Interviewer: This site poses a problem of fit: a binder has to cover a largely hydrophobic helix while accommodating the charged and polar groups around it. The target is a DNA-binding response regulator from Paraburkholderia, possibly just one domain of it, and the binder is a 68-residue minibinder.

Target: MKIKVVLADQHPVVIVGLSYFLSNINTIDVIGEAGSPDEIPRLVSGGGCDVLVTGLLSSGGIKGGGLRLIEDIRRQFPDLKIVVFTMIRNHAITKQLLKLGVRSVINKSDQIDHLIIAIHTVYAGAVYFPAAGDAMSNAAGRISVAGSKSQELSQREMEVIRLIASGMSITEIAEYKHRAVQTVSAQKIKAMKKLGVSSEAELYQYAFESGMLHPTISEM

Starting design: MSLAEELEGMTFREKLEALVERIRRHRGARSAARAAFSVGEMIEKGEISEEEALDKLRRLAERLDAAD

Here is the predicted structure of the unmutated complex.
Amino acid sequence: MKIKVVLADQHPVVIVGLSYFLSNINTIDVIGEAGSPDEIPRLVSGGGCDVLVTGLLSSGGIKGGGLRLIEDIRRQFPDLKIVVFTMIRNHAITKQLLKLGVRSVINKSDQIDHLIIAIHTVYAGAVYFPAAGDAMSNAAGRISVAGSKSQELSQREMEVIRLIASGMSITEIAEYKHRAVQTVSAQKIKAMKKLGVSSEAELYQYAFESGMLHPTISEM
Amino acid sequence: MSLAEELEGMTFREKLEALVERIRRHRGARSAARAAFSVGEMIEKGEISEEEALDKLRRLAERLDAAD
Repeated sequence: MKIKVVLADQHPVVIVGLSYFLSNINTIDVIGEAGSPDEIPRLVSGGGCDVLVTGLLSSGGIKGGGLRLIEDIRRQFPDLKIVVFTMIRNHAITKQLLKLGVRSVINKSDQIDHLIIAIHTVYAGAVYFPAAGDAMSNAAGRISVAGSKSQELSQREMEVIRLIASGMSITEIAEYKHRAVQTVSAQKIKAMKKLGVSSEAELYQYAFESGMLHPTISEM
Repeated sequence: MSLAEELEGMTFREKLEALVERIRRHRGARSAARAAFSVGEMIEKGEISEEEALDKLRRLAERLDAAD
């Protein structure tokens, strides 16, 4: 079964680029394209769309139509998974998108493979943020899951959790990151405490459910 | 037949699709997407128009055709 995706961007060249890239991915089916905000509800209604990949359309700012668009879509289609694909590298905007329930923000200048990972991860019900953002660390640490008390993970703690979730041992992580084994172990323990998990099995389950890694793509 | 002649009579969207596909055939989908996103960024910054972006993609495709 393919993930059904709608693409939205105000620039036709971006839509064409996305469509050509994604149409070669066997697990993704691009079922619609929108050049303007008013086209989106029609394309995502009826339960046929799993993931919306969208720019912030026409206004592109915190107080522009882009954030309002996301808010309206979230209100109208609360089960729709949203990935924002944007040129904006603004922490305040990213933080607002996360508060609105966006599960991933991918920068257009990043490796395009992050978009594939994002689509699969948010389809699975989790969040995905490339490793290079303070906003991603804050979001992961501040999102509460049904009765869970998630605390803010540091960037280094998040890094360790991702590597553990991808199947690396503490020793392998220590070698890979050029850190002492004791340091990596302490970071793991601290992260587990902040996440409210008490075993590695719970950690793997949390990472999978939260979308920190998708096993098929994490080895890129 | 030249690339310009192949595009004659196409809509703007059809020209974009043809050019992105031509770049894809030379360098793969990642490179084609990157080229599209690069000119899209230039449009958003106000550095070029949409027609100038089309021309940049066409010149790239022509260079790739010539190199093969």

How do the two meet?

Designer: All the structures and binding outcomes here are computed, and none is measured. The binder's second and third helices lie against the target helix that runs through P12, V13, V16, Y20 and F21. At the edges, binder R13 forms a salt bridge with target E33, and binder R30 forms another with target D113. Each candidate is compared with the working design, the best one so far.

Interviewer: What happens with E to R at position 44?

Designer: The candidate is predicted to bind more weakly. On the binder's third helix, E44 rests against target M87. Arginine lies against target H11 instead, and the binder shifts. Target K108 is nearby, so a positive charge may suit this spot poorly.

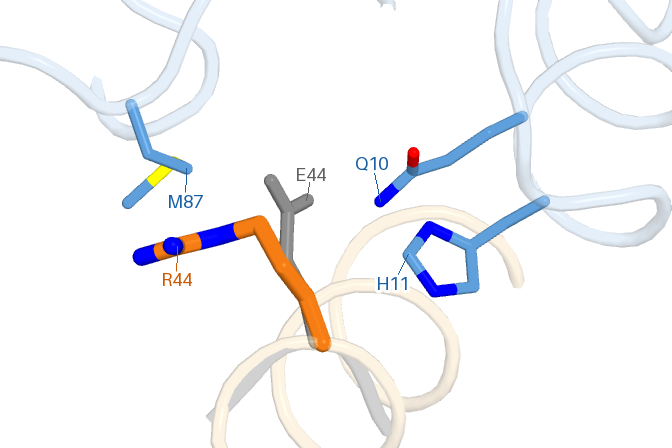
E to R at position 44 near target Q10, H11 and M87, with the old side chain in gray, the new one in orange and target residues in blue. The close-ups each come from a single predicted structure, whose polar contacts are dashed; the discussion ignores those that don't recur across predictions.

Interviewer: And E to F at position 44?

Designer: Predicted binding is much weaker. The glutamate's contact with target M87 gives way to a complex that cannot be modelled reliably. A rigid, hydrophobic ring may be a poor match for this partly polar edge. We keep E44.

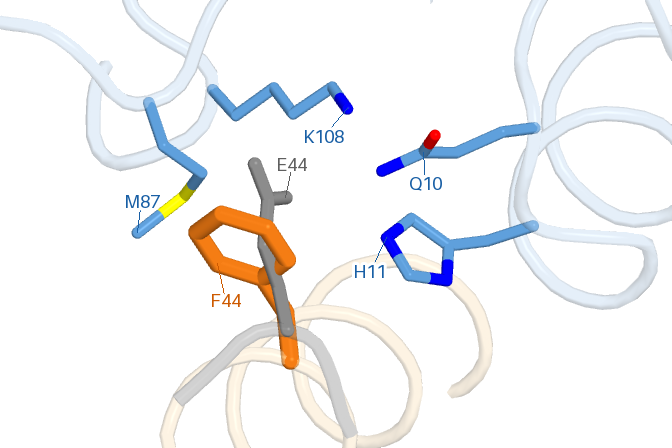
E to F at position 44, with target Q10, H11, M87 and K108.

Interviewer: What about L to I at position 57?

Designer: That is predicted to bind more weakly. L57, on the binder's fourth helix, just grazes target V13, and isoleucine makes no consistent contact. Binder A33 gains contact with target G17, and binder I43 with target V13, so the interface hardly explains the loss. Isoleucine branches closer to the backbone and might disturb the binder's own packing.

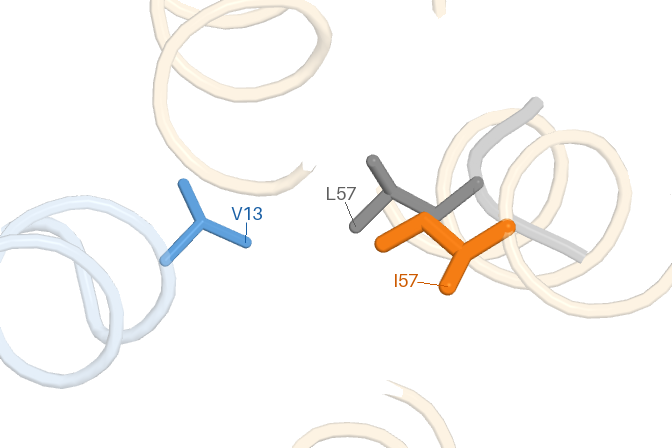
L to I at position 57, with target V13.

Interviewer: How does F to W at position 37 fare?

Designer: It is predicted to bind much more weakly. F37, on the binder's third helix, sits in a hydrophobic pocket made by target V14, G17, L18, F85 and I112. With tryptophan there is no dependable placement of the binder, which suggests that the double ring is too large.

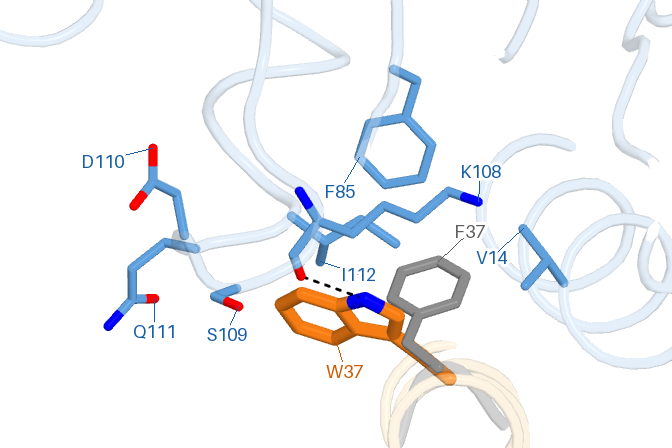
F to W at position 37, with target V14, F85, I112 and neighbouring residues.

Interviewer: And F to L at position 37?

Designer: This candidate is predicted to bind much more tightly, and it becomes the working design. Leucine keeps the phenylalanine's contacts with target V14, L18 and F85, while binder E50 gains a hydrogen bond to target H11. Given the tryptophan result, I infer that a smaller hydrophobic side chain lets the binder settle more comfortably into the pocket.

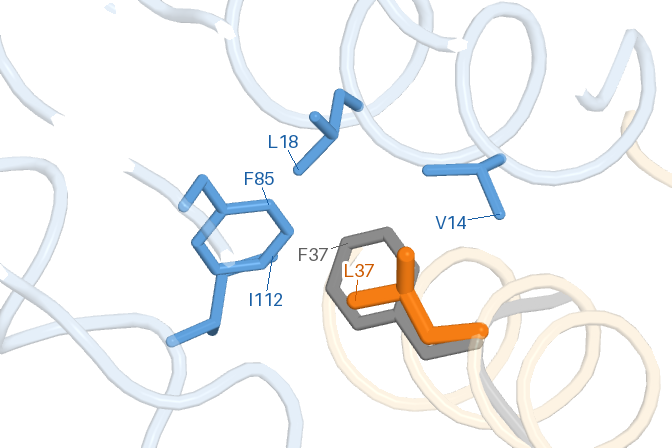
F to L at position 37, with target V14, L18, F85 and I112.

Interviewer: What does L to M at position 16 do?

Designer: It makes predicted binding much weaker. From the binder's second helix, L16 covers target P12, V13 and V16, whereas methionine reaches only V13. The binder moves, and although its F12 meets target P12, its E50 loses the hydrogen bond to target H11. Branched leucine probably fits this patch better than a slender, flexible chain.

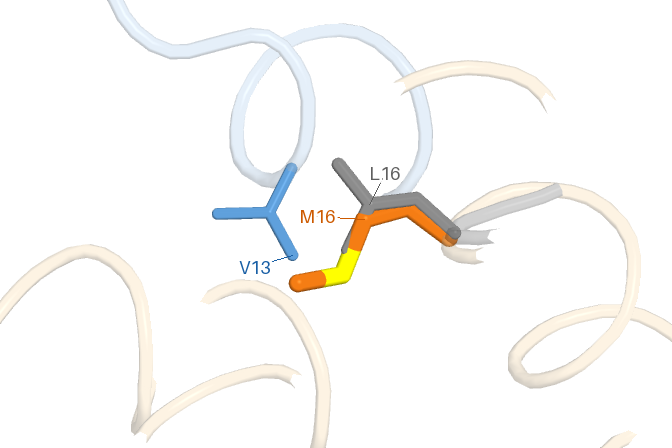
L to M at position 16, with target V13.

Interviewer: What about A to I at position 29?

Designer: Predicted binding is about the same. A29, on the binder's third helix, only brushes target F21 and N24. Isoleucine lies against target Y20 and F21, a reasonable chemical match, but the added contact brings no clear benefit. The working design stays as it is.

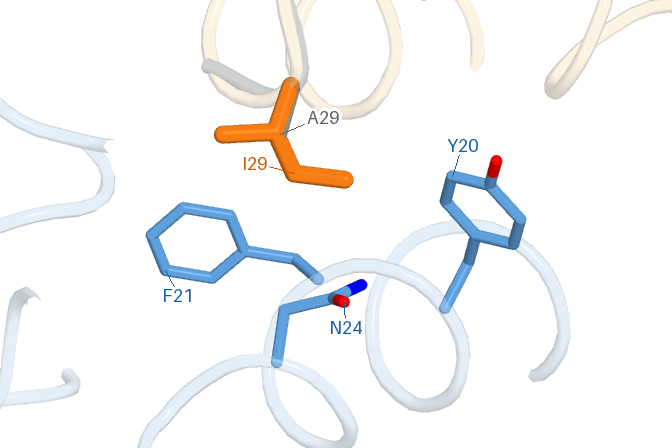
A to I at position 29, with target Y20, F21 and N24.

Interviewer: Suppose we combine A to R at position 33, E to D at position 50 and K to R at position 56?

Designer: The combination is predicted to bind much more weakly, with no trustworthy arrangement of the complex. Beforehand, binder A33 touches target F21, binder E50 hydrogen-bonds to target H11, and binder K56 has no regular partner on the target. Arginine at 33 might put its charge in an awkward place, or the shorter aspartate might miss the histidine. We cannot separate these effects.

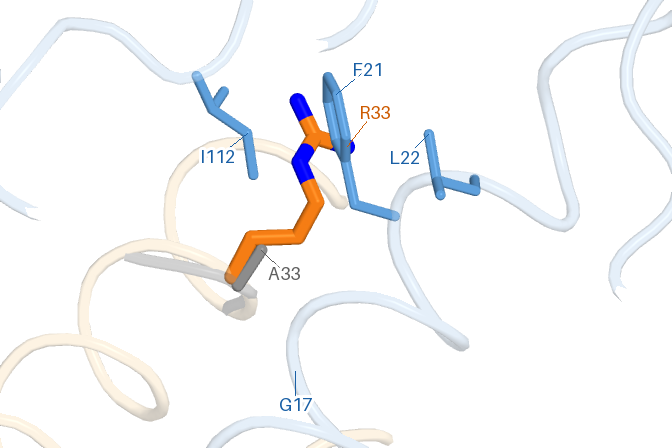
A to R at position 33, laid onto the earlier design's pose, with target G17, F21, L22 and I112.

Interviewer: How about E to F at position 21, A to Y at position 35 and E to M at position 44?

Designer: Together they are predicted to bind far more weakly, and the binder's position becomes uncertain. In the working design, binder E21 hydrogen-bonds to target Y20, while binder A35 makes no lasting target contact. Binder E44 touches target H11 and M87 and forms a salt bridge with target K108, despite lying near the negative charge of target D9. Losing either glutamate's polar interaction could hurt, but no single change can be blamed.

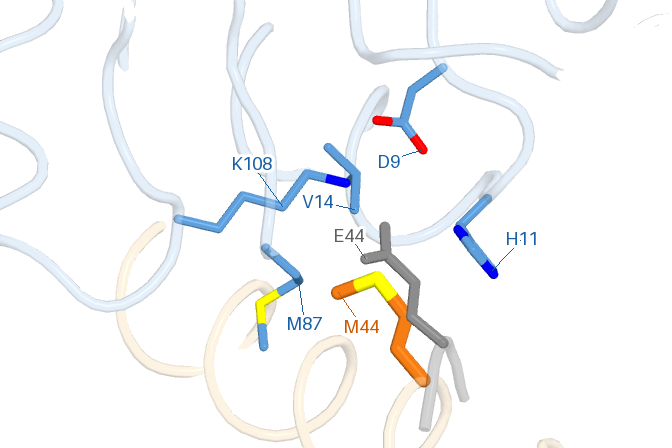
E to M at position 44, with target D9, H11, V14, M87 and K108.

Interviewer: What comes of A to V at position 36?

Designer: The prediction is for weaker binding. A36, on the binder's third helix, skims target V13 and G17, and valine presses more fully against both. The binder shifts and gains some contacts, but its L16 leaves target P12, its V20 leaves target V16, and its E21 leaves target Y20. The extra bulk seems to lever the second helix out of place.

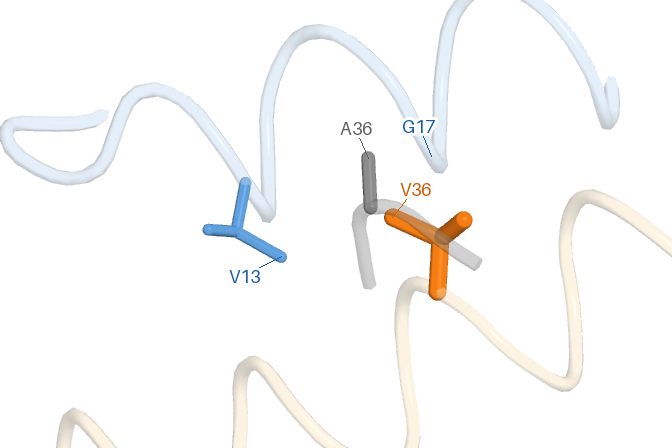
A to V at position 36, with target V13 and G17.

Interviewer: And A to I at position 29, R to Y at position 30 and S to A at position 31?

Designer: This candidate is predicted to bind more tightly, so all three changes carry forward. Binder R30 touches target F21 and pairs with target D113. Tyrosine gives up that salt bridge but spreads over target F21, I112, M168 and E172. Binder I29 now meets target Y20 and N24, and position 31 has no stable target contact either way.

Broader aromatic coverage is a plausible reason for the gain. Isoleucine alone makes little difference, but the tyrosine is never tested alone, so the credit belongs to the set.

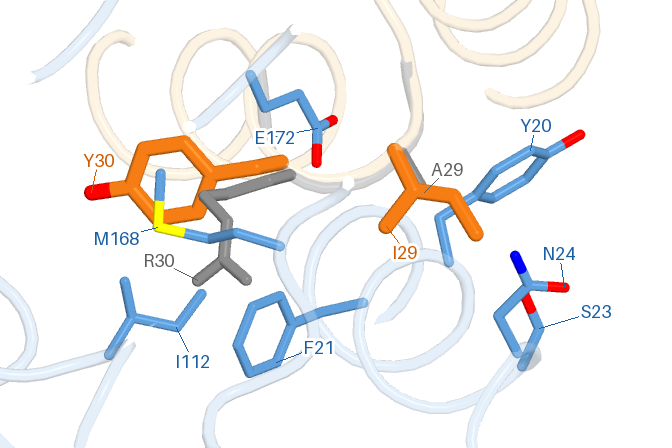
R to Y at position 30 and A to I at position 29, with target residues including Y20, F21, N24, I112, M168 and E172.

Interviewer: What about L to P at position 54?

Designer: It is predicted to bind more tightly and joins the working design. Neither side chain at this position in the binder's fourth helix has a persistent target contact, though binder F12 gains one with target P12. Proline often bends or breaks a helix, so it might adjust the binder's shape, but the contacts don't establish a cause.

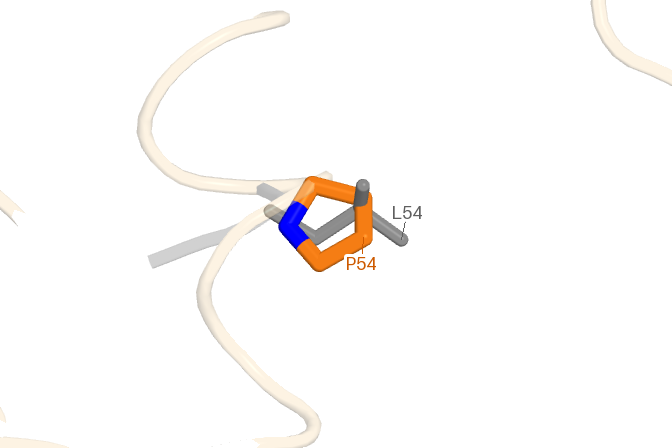
L to P at position 54, with no target residue close enough to be drawn.

Interviewer: How do L to H at position 16, A to E at position 33 and L to P at position 57 fare together?

Designer: Much weaker binding is predicted, and no convincing complex emerges. The original binder residues all face hydrophobic surface: L16 against target P12, V13 and V16, A33 against target F21, and L57 just reaching target V13. Histidine and glutamate bring polar groups there, and another proline could distort the fourth helix. Any of them might contribute.

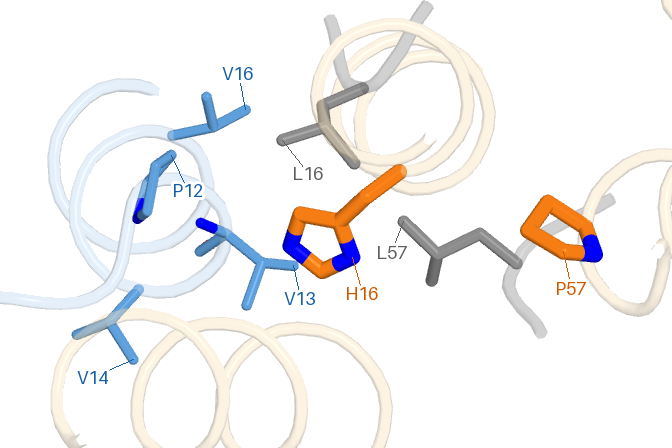
L to H at position 16 and L to P at position 57, laid onto the earlier design's pose, with target P12, V13, V14 and V16.

Interviewer: And A to Q at position 33?

Designer: Predicted binding is essentially unchanged, so we keep alanine. Glutamine retains the contact with target F21 and also reaches target I112. Binder Y30 gains a hydrogen bond to target D113, while binder L37 loses touch with target I112. These may offset each other, and the position evidently has room for a longer neutral side chain.

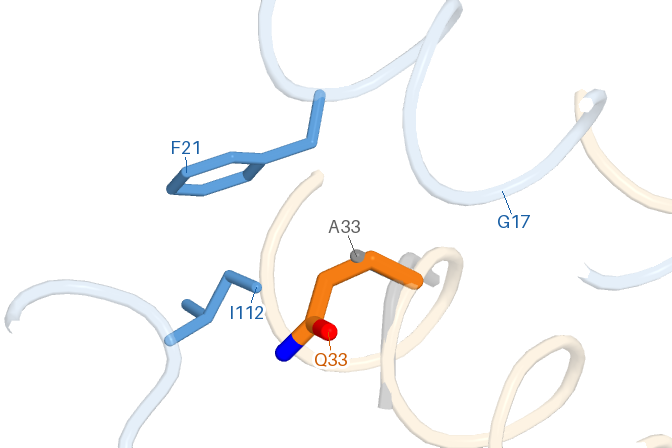
A to Q at position 33, with target G17, F21 and I112.

Interviewer: What happens with G to F at position 40?

Designer: The candidate is predicted to bind more weakly. G40, on the binder's third helix, lies lightly over target V13 and V14. Phenylalanine reaches target H11, V14, M87 and K108, but binder I43 and E44 both lose contact with target H11. Although E44 also moves away from the like charge of target D9, the ring seems to displace more than it contributes.

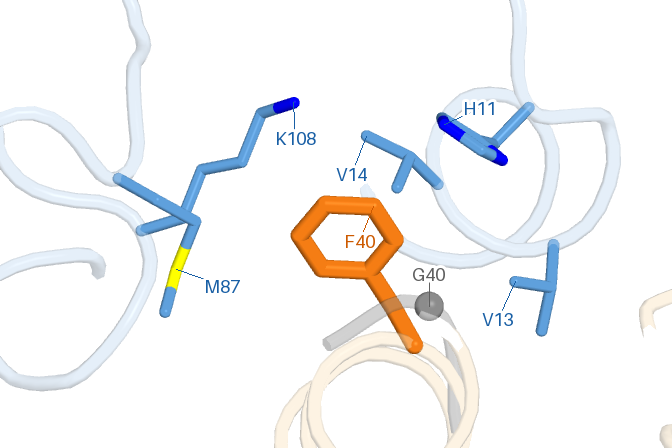
G to F at position 40, with target H11, V13, V14, M87 and K108.

Interviewer: Which design comes out best overall?

Designer: The one carrying I29, Y30, A31, L37 and P54. It has a confidently modelled interface and is predicted to bind much more tightly than the starting design.

Its sequence is: MSLAEELEGMTFREKLEALVERIRRHRGIYAAARAALSVGEMIEKGEISEEEAPDKLRRLAERLDAAD

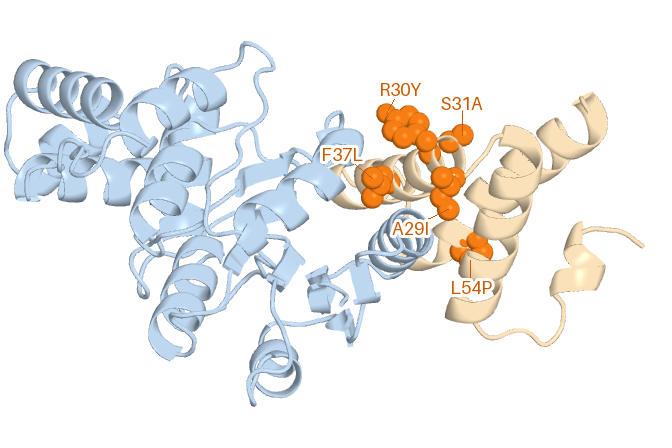
The whole final complex, with the target in pale blue, the binder in pale orange and the side chains that differ from the start as orange spheres.

Interviewer: So what does this target want from a binder?

Designer: The predictions favor a hydrophobic centre with carefully sized side chains. That means leucine at binder position 37 for the pocket at target V14, F85 and I112, and leucine at 16 over target P12, V13 and V16. Binder V20 covers target V16 and Y20, and I29 and Y30, favored as a set with A31, lie around target F21. Behind the interface, the predictions prefer proline at 54 and leucine at 57.

Around the edge, the favored design keeps polar partners: binder R13 with target E33, binder E44 with target K108, and binder E50 with target H11. The predictions argue against aromatic bulk at binder positions 37, 40 and 44, a positive charge at 44, methionine at 16, and even the modest step from alanine to valine at 36. Here an added contact appears to help only when the neighbouring ones stay in place.